# A nanobody against a cyanobacterial group 1 glycosyl transferase

## The starting design

The starting design was a 117-residue nanobody directed at a group 1 glycosyl transferase from Cyanophyceae, possibly just one domain of the enzyme. All structures and effects described here came from computation, with no experiment behind them.

Target: MKIAQVAPLWERVPPPSYGGIELVVSHLTDELVRRGHEVTLFASGDSQTLADLKAVYPLALRLDKYVQDYAGYETLELSQVYQHAAEFDIIHSHVGITAKQFINKLSKATFI

Starting nanobody: EVQLVESGGGLVQPGGSLRLSCVGSGRTDDISMMGWYRQAPGQEPEFLARINNRGRTLYADSVKGRFTISRDLAKSTVYLQMDYLKPEDTAVYYCNARTAYYFEKAWGQGTQVTVSS

A model of the two together, with the target as the first chain:
């Protein structure tokens, strides 16, 4: 299947330390690739993945102390996902409530 | 834009080895993934191997243990070492690259590999 995995941009995938959603996204994404799915990961550009990485910002936003509009970058990421939604069979968004508001616009068979 | 040029194909006997090279040029700093595919006449294209920007690899089951992908980050170059070649490995071999920021996909023109007595 053609799967989009959409991660938050605060930390890279996988994160440099413990836990959180980015670690779950990392393990799930790589496992889906190993099972033969065509996976695209939307995450920060410093992420490490077996999937096809797409990034609206080259680093995790936490690492750039001059970035003030974190929600703006997440909205930009979601707009790229929306613009390319026809390329995917499933879009799995790990970015909060904003993604739920776009469910009917994101894909044919999307759930969060 | 990213341009890719493959080389290293040719005629080899069964059991032999070849090393394919793929050299990237243009906007190579955004490349996040490079890989190899092949297509024999009358068949669908087949994924073989890929390597990401941190050196993590994935292989198709059909070539595990015989093919090795590697990358020279300084030269924007990816290699495919092919060992214990068989007649069924005869195909045109294509290099592919994906970019992270600009959403580009690039393909080379292909290089012929023929495994025959």

Numbering is sequential along each chain and follows no antibody scheme. The nanobody's CDR2 sat against a target loop: R50 and N52 hydrogen-bonded to the backbone of target L50 and T49 respectively, and R54 leaned on target Q48. Binder R56 formed a salt bridge with target D30 but lay near the like charge of target R34. In CDR1, M33 rested on target L50.

CDR3 followed the adjoining strand. R98 paired with target D52, T99 and A100 made backbone hydrogen bonds to target K54 and A55, and Y101 touched target V56. Binder F103 nestled against target F42, K54 and H84, where strands met a helix.

All mutations below were in the nanobody, and each variant was built on the running best, initially this design.

## The loop around target L50 and its neighbours

The first variant combined N52L in CDR2 with F103L in CDR3. Judged against the running best, its predicted hold on the target was far looser. It could not be placed reliably, so its contacts were unknown. Leucine lacks the amide that let N52 bond to the backbone of target T49, and also the flat ring of F103. Either loss could have mattered.

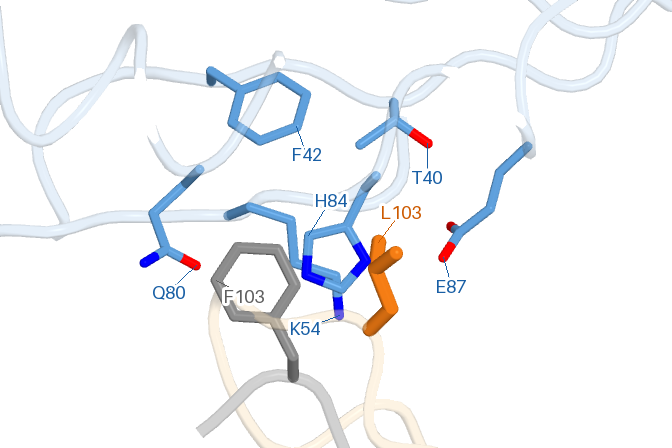
F103L laid onto the earlier design's pose near target F42, K54 and H84, with the old side chain gray, the new one orange and target residues blue. The close-ups each come from a single predicted structure, whose polar contacts are dashed; the text goes by what most predictions agree on, which may be fewer bonds.

The next variant paired F103L with M33I in CDR1, and its binding was expected to be much weaker than the running best's. Again no dependable pose emerged. Branched isoleucine might have fitted target L50 less well than flexible methionine, though suspicion also fell on the mutation shared with the previous variant.

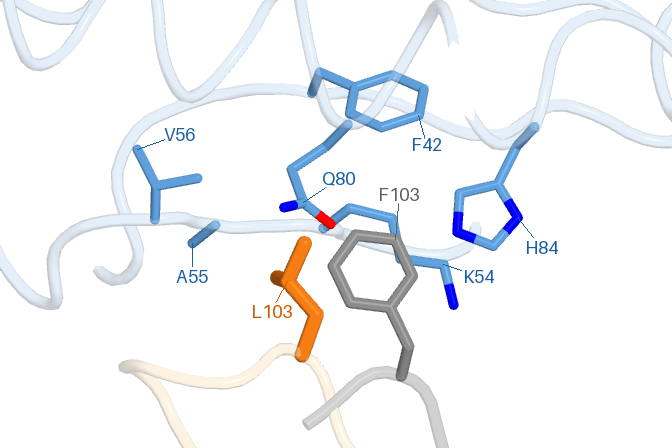
F103L beside target F42, K54, Q80 and H84.

Computed scoring of S32A in CDR1 with T57S in CDR2 placed the variant far below the running best. The original residues had only grazed target L53 and L50, respectively, yet the binding mode became uncertain. The contacts did not explain so large a drop.

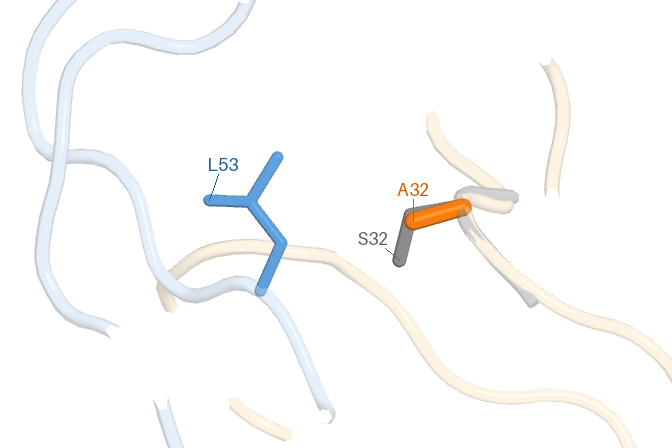
S32A laid onto the earlier design's pose, next to target L53.

In terms of binding the target, N53I in CDR2 with A100F in CDR3 presumably made the binder inferior to the running best. N53 had merely brushed target G45 and S47, whereas A100 lay against target L53 and bonded to the backbone of A55. With no trustworthy model of the complex, an awkward fit for the rigid ring could not be separated from the loss of the polar asparagine.

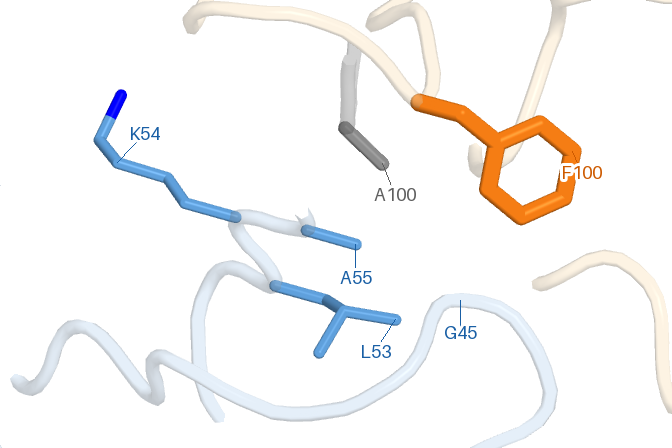
A100F with target G45, L53, K54 and A55.

R50A, alone in CDR2, was predicted to leave a far looser hold than the running best's. Alanine cannot replace arginine's hydrogen bond to the backbone of target L50, and the variant found no convincing position. This suggested that the long polar side chain helped to anchor CDR2.

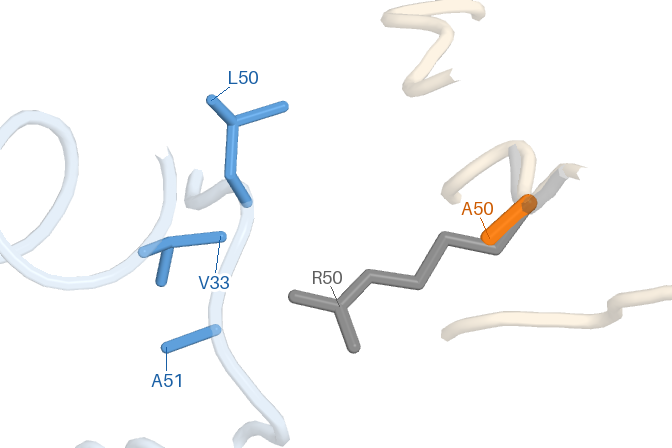
R50A laid onto the earlier design's pose, with target V33, L50 and A51.

## Charged contacts and the patch at target F42

For the variant carrying R56K in CDR2 with R98D and Y101R in CDR3, expected binding was much weaker than the running best's. Its pose was unresolved. Lysine retained the charge facing target D30, but R98D put an acid where the salt bridge to target D52 had been, and Y101R brought charge to nonpolar target V56. Repulsion from D52 was a plausible cause, though it was not isolated.

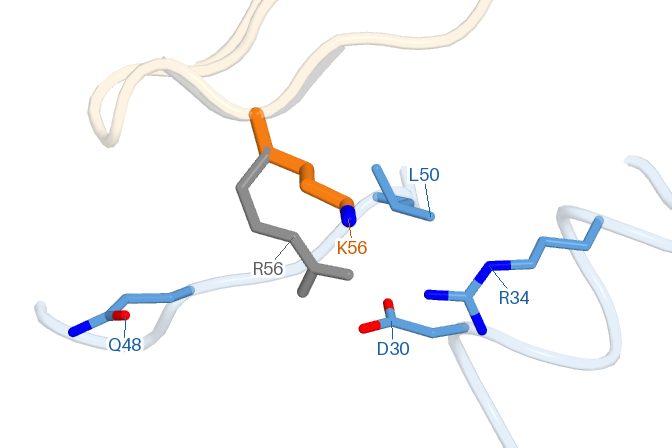
R56K laid onto the earlier design's pose, with target D30, R34, Q48 and L50.

F103L by itself scored far below the running best in the prediction. It too lacked a reliable pose, and this mutation was therefore enough to account for the first two results. Hydrophobicity alone apparently did not satisfy target F42, K54 and H84. A flat ring can lie against both aromatic neighbours and a lysine's hydrocarbon stem in a way that leucine cannot.

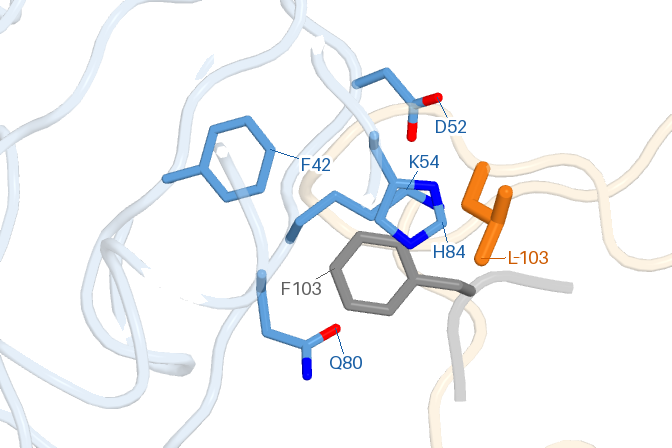
F103L laid onto the earlier design's pose, among target F42, D52, K54, Q80 and H84.

A100G, Y101N and F103W, all in CDR3, presumably made the binder inferior to the running best. The model could not settle on a placement. Glycine removed the methyl group beside target L53, asparagine offered target V56 less nonpolar surface, and tryptophan enlarged the ring at the F42 patch. Keeping an aromatic residue there did not suffice in this combination.

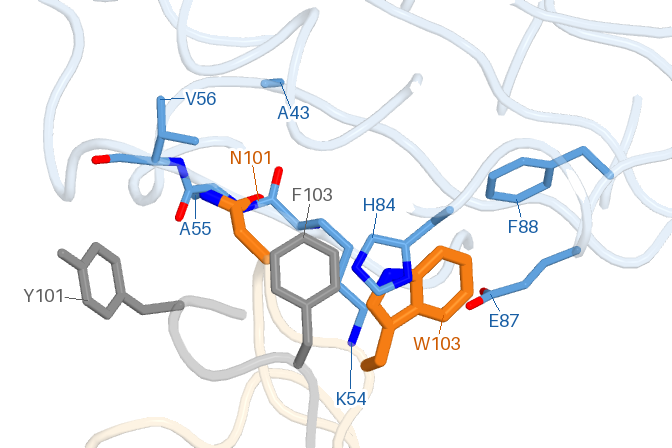
F103W and Y101N laid onto the earlier design's pose, with target K54, A55, V56, H84 and F88.

Judged against the running best, the modelled hold of R50K with F103I was far looser. No credible pose was found. Lysine kept the charge without arginine's reach or hydrogen-bonding geometry toward target L50, while isoleucine, like leucine, had no ring. Both positions had already proved sensitive.

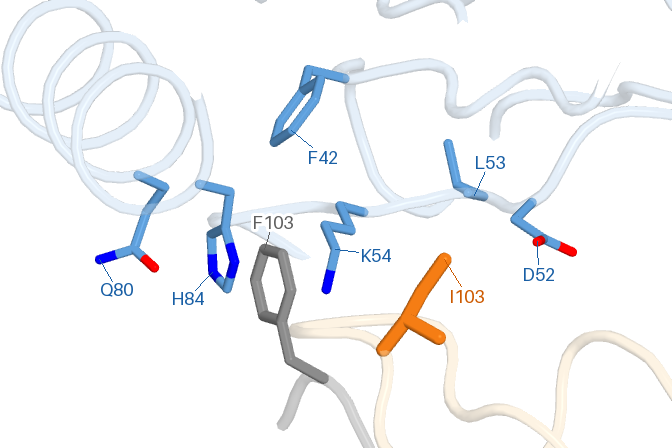
F103I with target F42, K54, Q80 and H84.

## Around target Q48 and K54

For R54Y in CDR2, binding was expected to be stronger than the running best's. Tyrosine lay against target Q48 as arginine had, perhaps offering the glutamine a flatter, less mobile surface. CDR3 contacts also changed: binder Y102 gained a backbone hydrogen bond to target K54, and Y101 lost touch with target V56. The benefit may thus have come partly from a resettling of the interface. R54Y was carried forward.

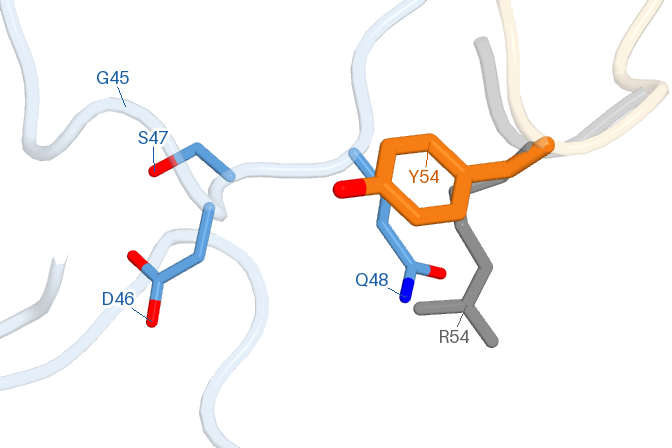
R54Y beside target G45, D46, S47 and Q48.

Computed scoring of T99F with Y102S, both in CDR3, placed the variant above the running best. Both positions kept their hydrogen bonds to target K54, which used the binder's backbone and so could survive very different side chains. Binder Y101 gained contact with target P58, possibly because the loop sat differently. Neither mutation could be credited separately, and both were kept.

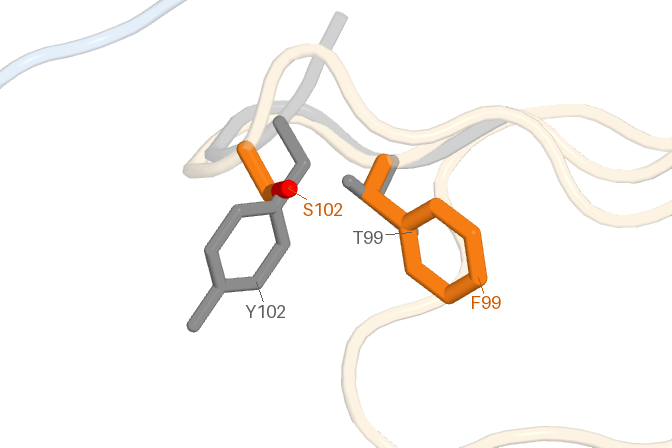
T99F and Y102S, with no target residue close enough to be drawn.

## CDR2 and CDR3 side chains from target V33 to P58

R50M and T57L in CDR2, with F103M in CDR3, presumably made the binder much inferior to the running best. Here the contacts could be read. Binder M50 touched target L50 but had lost the hydrogen bond to its backbone, L57 remained marginal, and M103 still reached target F42, K54 and H84. The missing bond and missing ring were the likely costs, suggesting that touching the same residues was not enough.

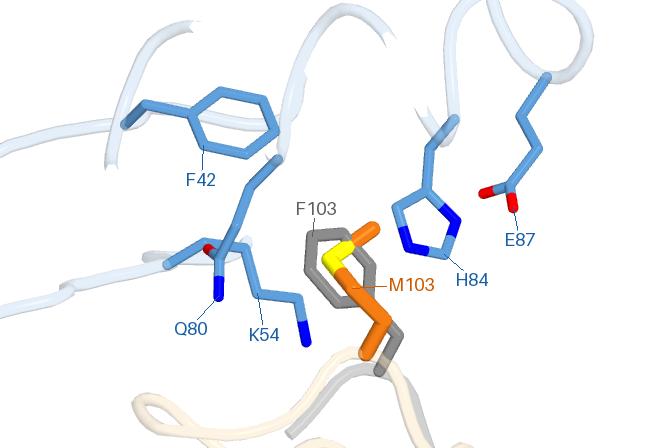
F103M among target F42, K54, Q80, H84 and E87.

With M33R, N53V and A100L, one in each CDR, the predicted hold was neither firmer nor looser than the running best's. Binder R33 lay against target D52 without forming a salt bridge, where methionine had touched L50. Position 53 had no steady contact before or after. L100 kept the backbone bond and the contact with target L53, and added packing against G45 and A55. That extra contact was either worth little or offset by the other mutations, and none was retained.

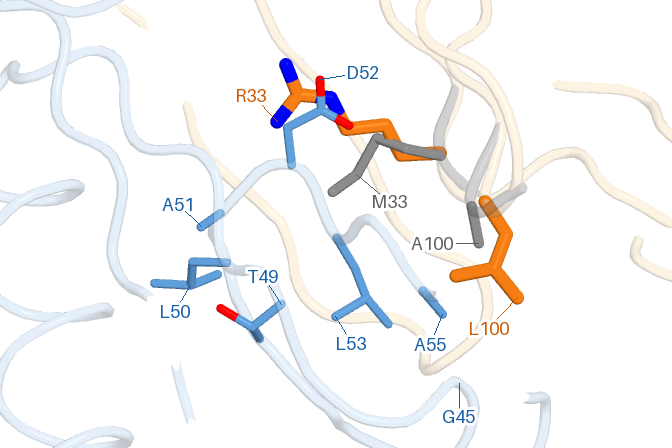
A100L and M33R with target G45, L50, D52, L53 and A55.

For L58F in CDR2 with Y101F and F103Y in CDR3, expected binding was weaker than the running best's. Binder F58 extended beyond target V33 to R34 and L50, and F101 added target Y57 to its contacts with A55 and P58. Binder Y103, however, lost target F42. The added hydroxyl may have displaced the ring at a cost exceeding those gains, although the variant did not isolate it.

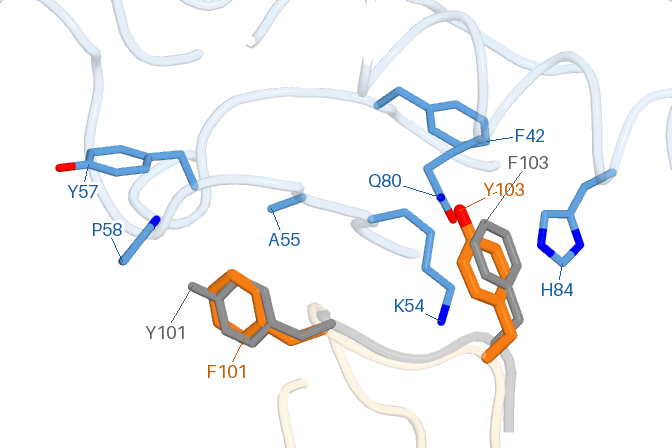
F103Y and Y101F with target F42, K54, Y57, P58 and H84.

R56I in CDR2 with A100D and F103A in CDR3 fell far below the running best in the prediction. The pose became uncertain again. Isoleucine could not pair with target D30, aspartate put a charge beside nonpolar target L53, and alanine removed the ring from the F42 patch. Given the effect of F103L, that last change might have been sufficient.

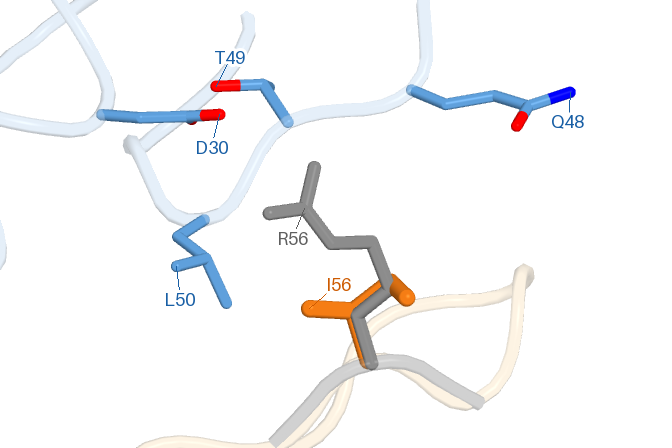
R56I laid onto the earlier design's pose, with target D30, Q48, T49 and L50.

R56L in CDR2 with A100L and E104D in CDR3 presumably made the binder superior to the running best. Binder L56 gave up the salt bridge to target D30 and rested against T49 and L50, so that charge pair was evidently dispensable in this setting. L100 again spanned target G45, L53 and A55 with its backbone bond intact, while position 104 had no steady contact in either form. Better nonpolar packing was a reasonable explanation, but A100L had also appeared in a level variant, and no single mutation could take the credit. All three were kept.

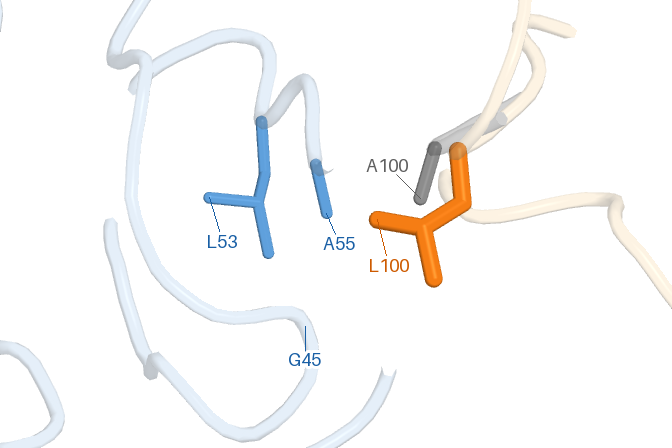
A100L against target G45, L53 and A55.

## What this target wants

That last variant was the best overall, carrying R54Y, R56L, T99F, A100L, Y102S and E104D. Its interface was modelled with confidence, and its predicted binding was far better than the starting design's.

Final nanobody: EVQLVESGGGLVQPGGSLRLSCVGSGRTDDISMMGWYRQAPGQEPEFLARINNYGLTLYADSVKGRFTISRDLAKSTVYLQMDYLKPEDTAVYYCNARFLYSFDKAWGQGTQVTVSS

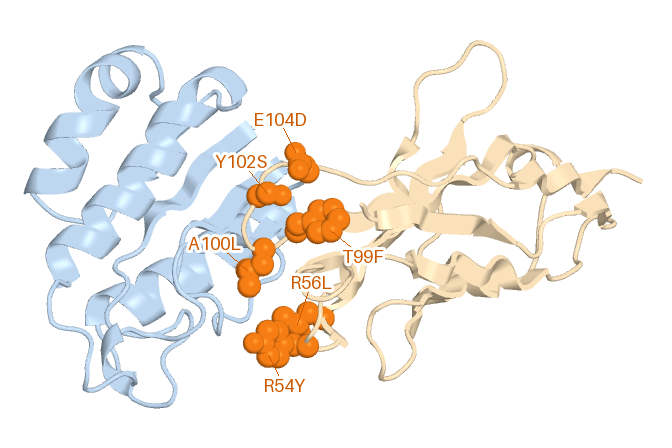
The whole final complex, with the target pale blue, the binder pale orange and side chains that differ from the start as orange spheres.

The predictions favored phenylalanine at binder position 103, against target F42, K54 and H84, and arginine at position 50, bonded to the backbone of target L50. Each suffered a large predicted loss when mutated alone, and every variant that replaced either fared worse. Binder N52 and R98 also kept their polar contacts with target T49 and D52 in the final design, though neither was tested separately.

Around these anchors, the models favored tyrosine at binder position 54 against target Q48. With less certainty, they favored leucine at position 56 beside target T49 and L50, and at position 100 beside target L53. Binder positions 99, 100 and 102 held target K54 and A55 through backbone hydrogen bonds, leaving some freedom in their side chains.

The predictions argued most clearly against removing the F103 ring or the hydrogen-bonding side chain of R50. More tentatively, they disfavored acids at binder positions 98 and 100, and the assumption that lightly touching residues such as S32 and T57 were free to change.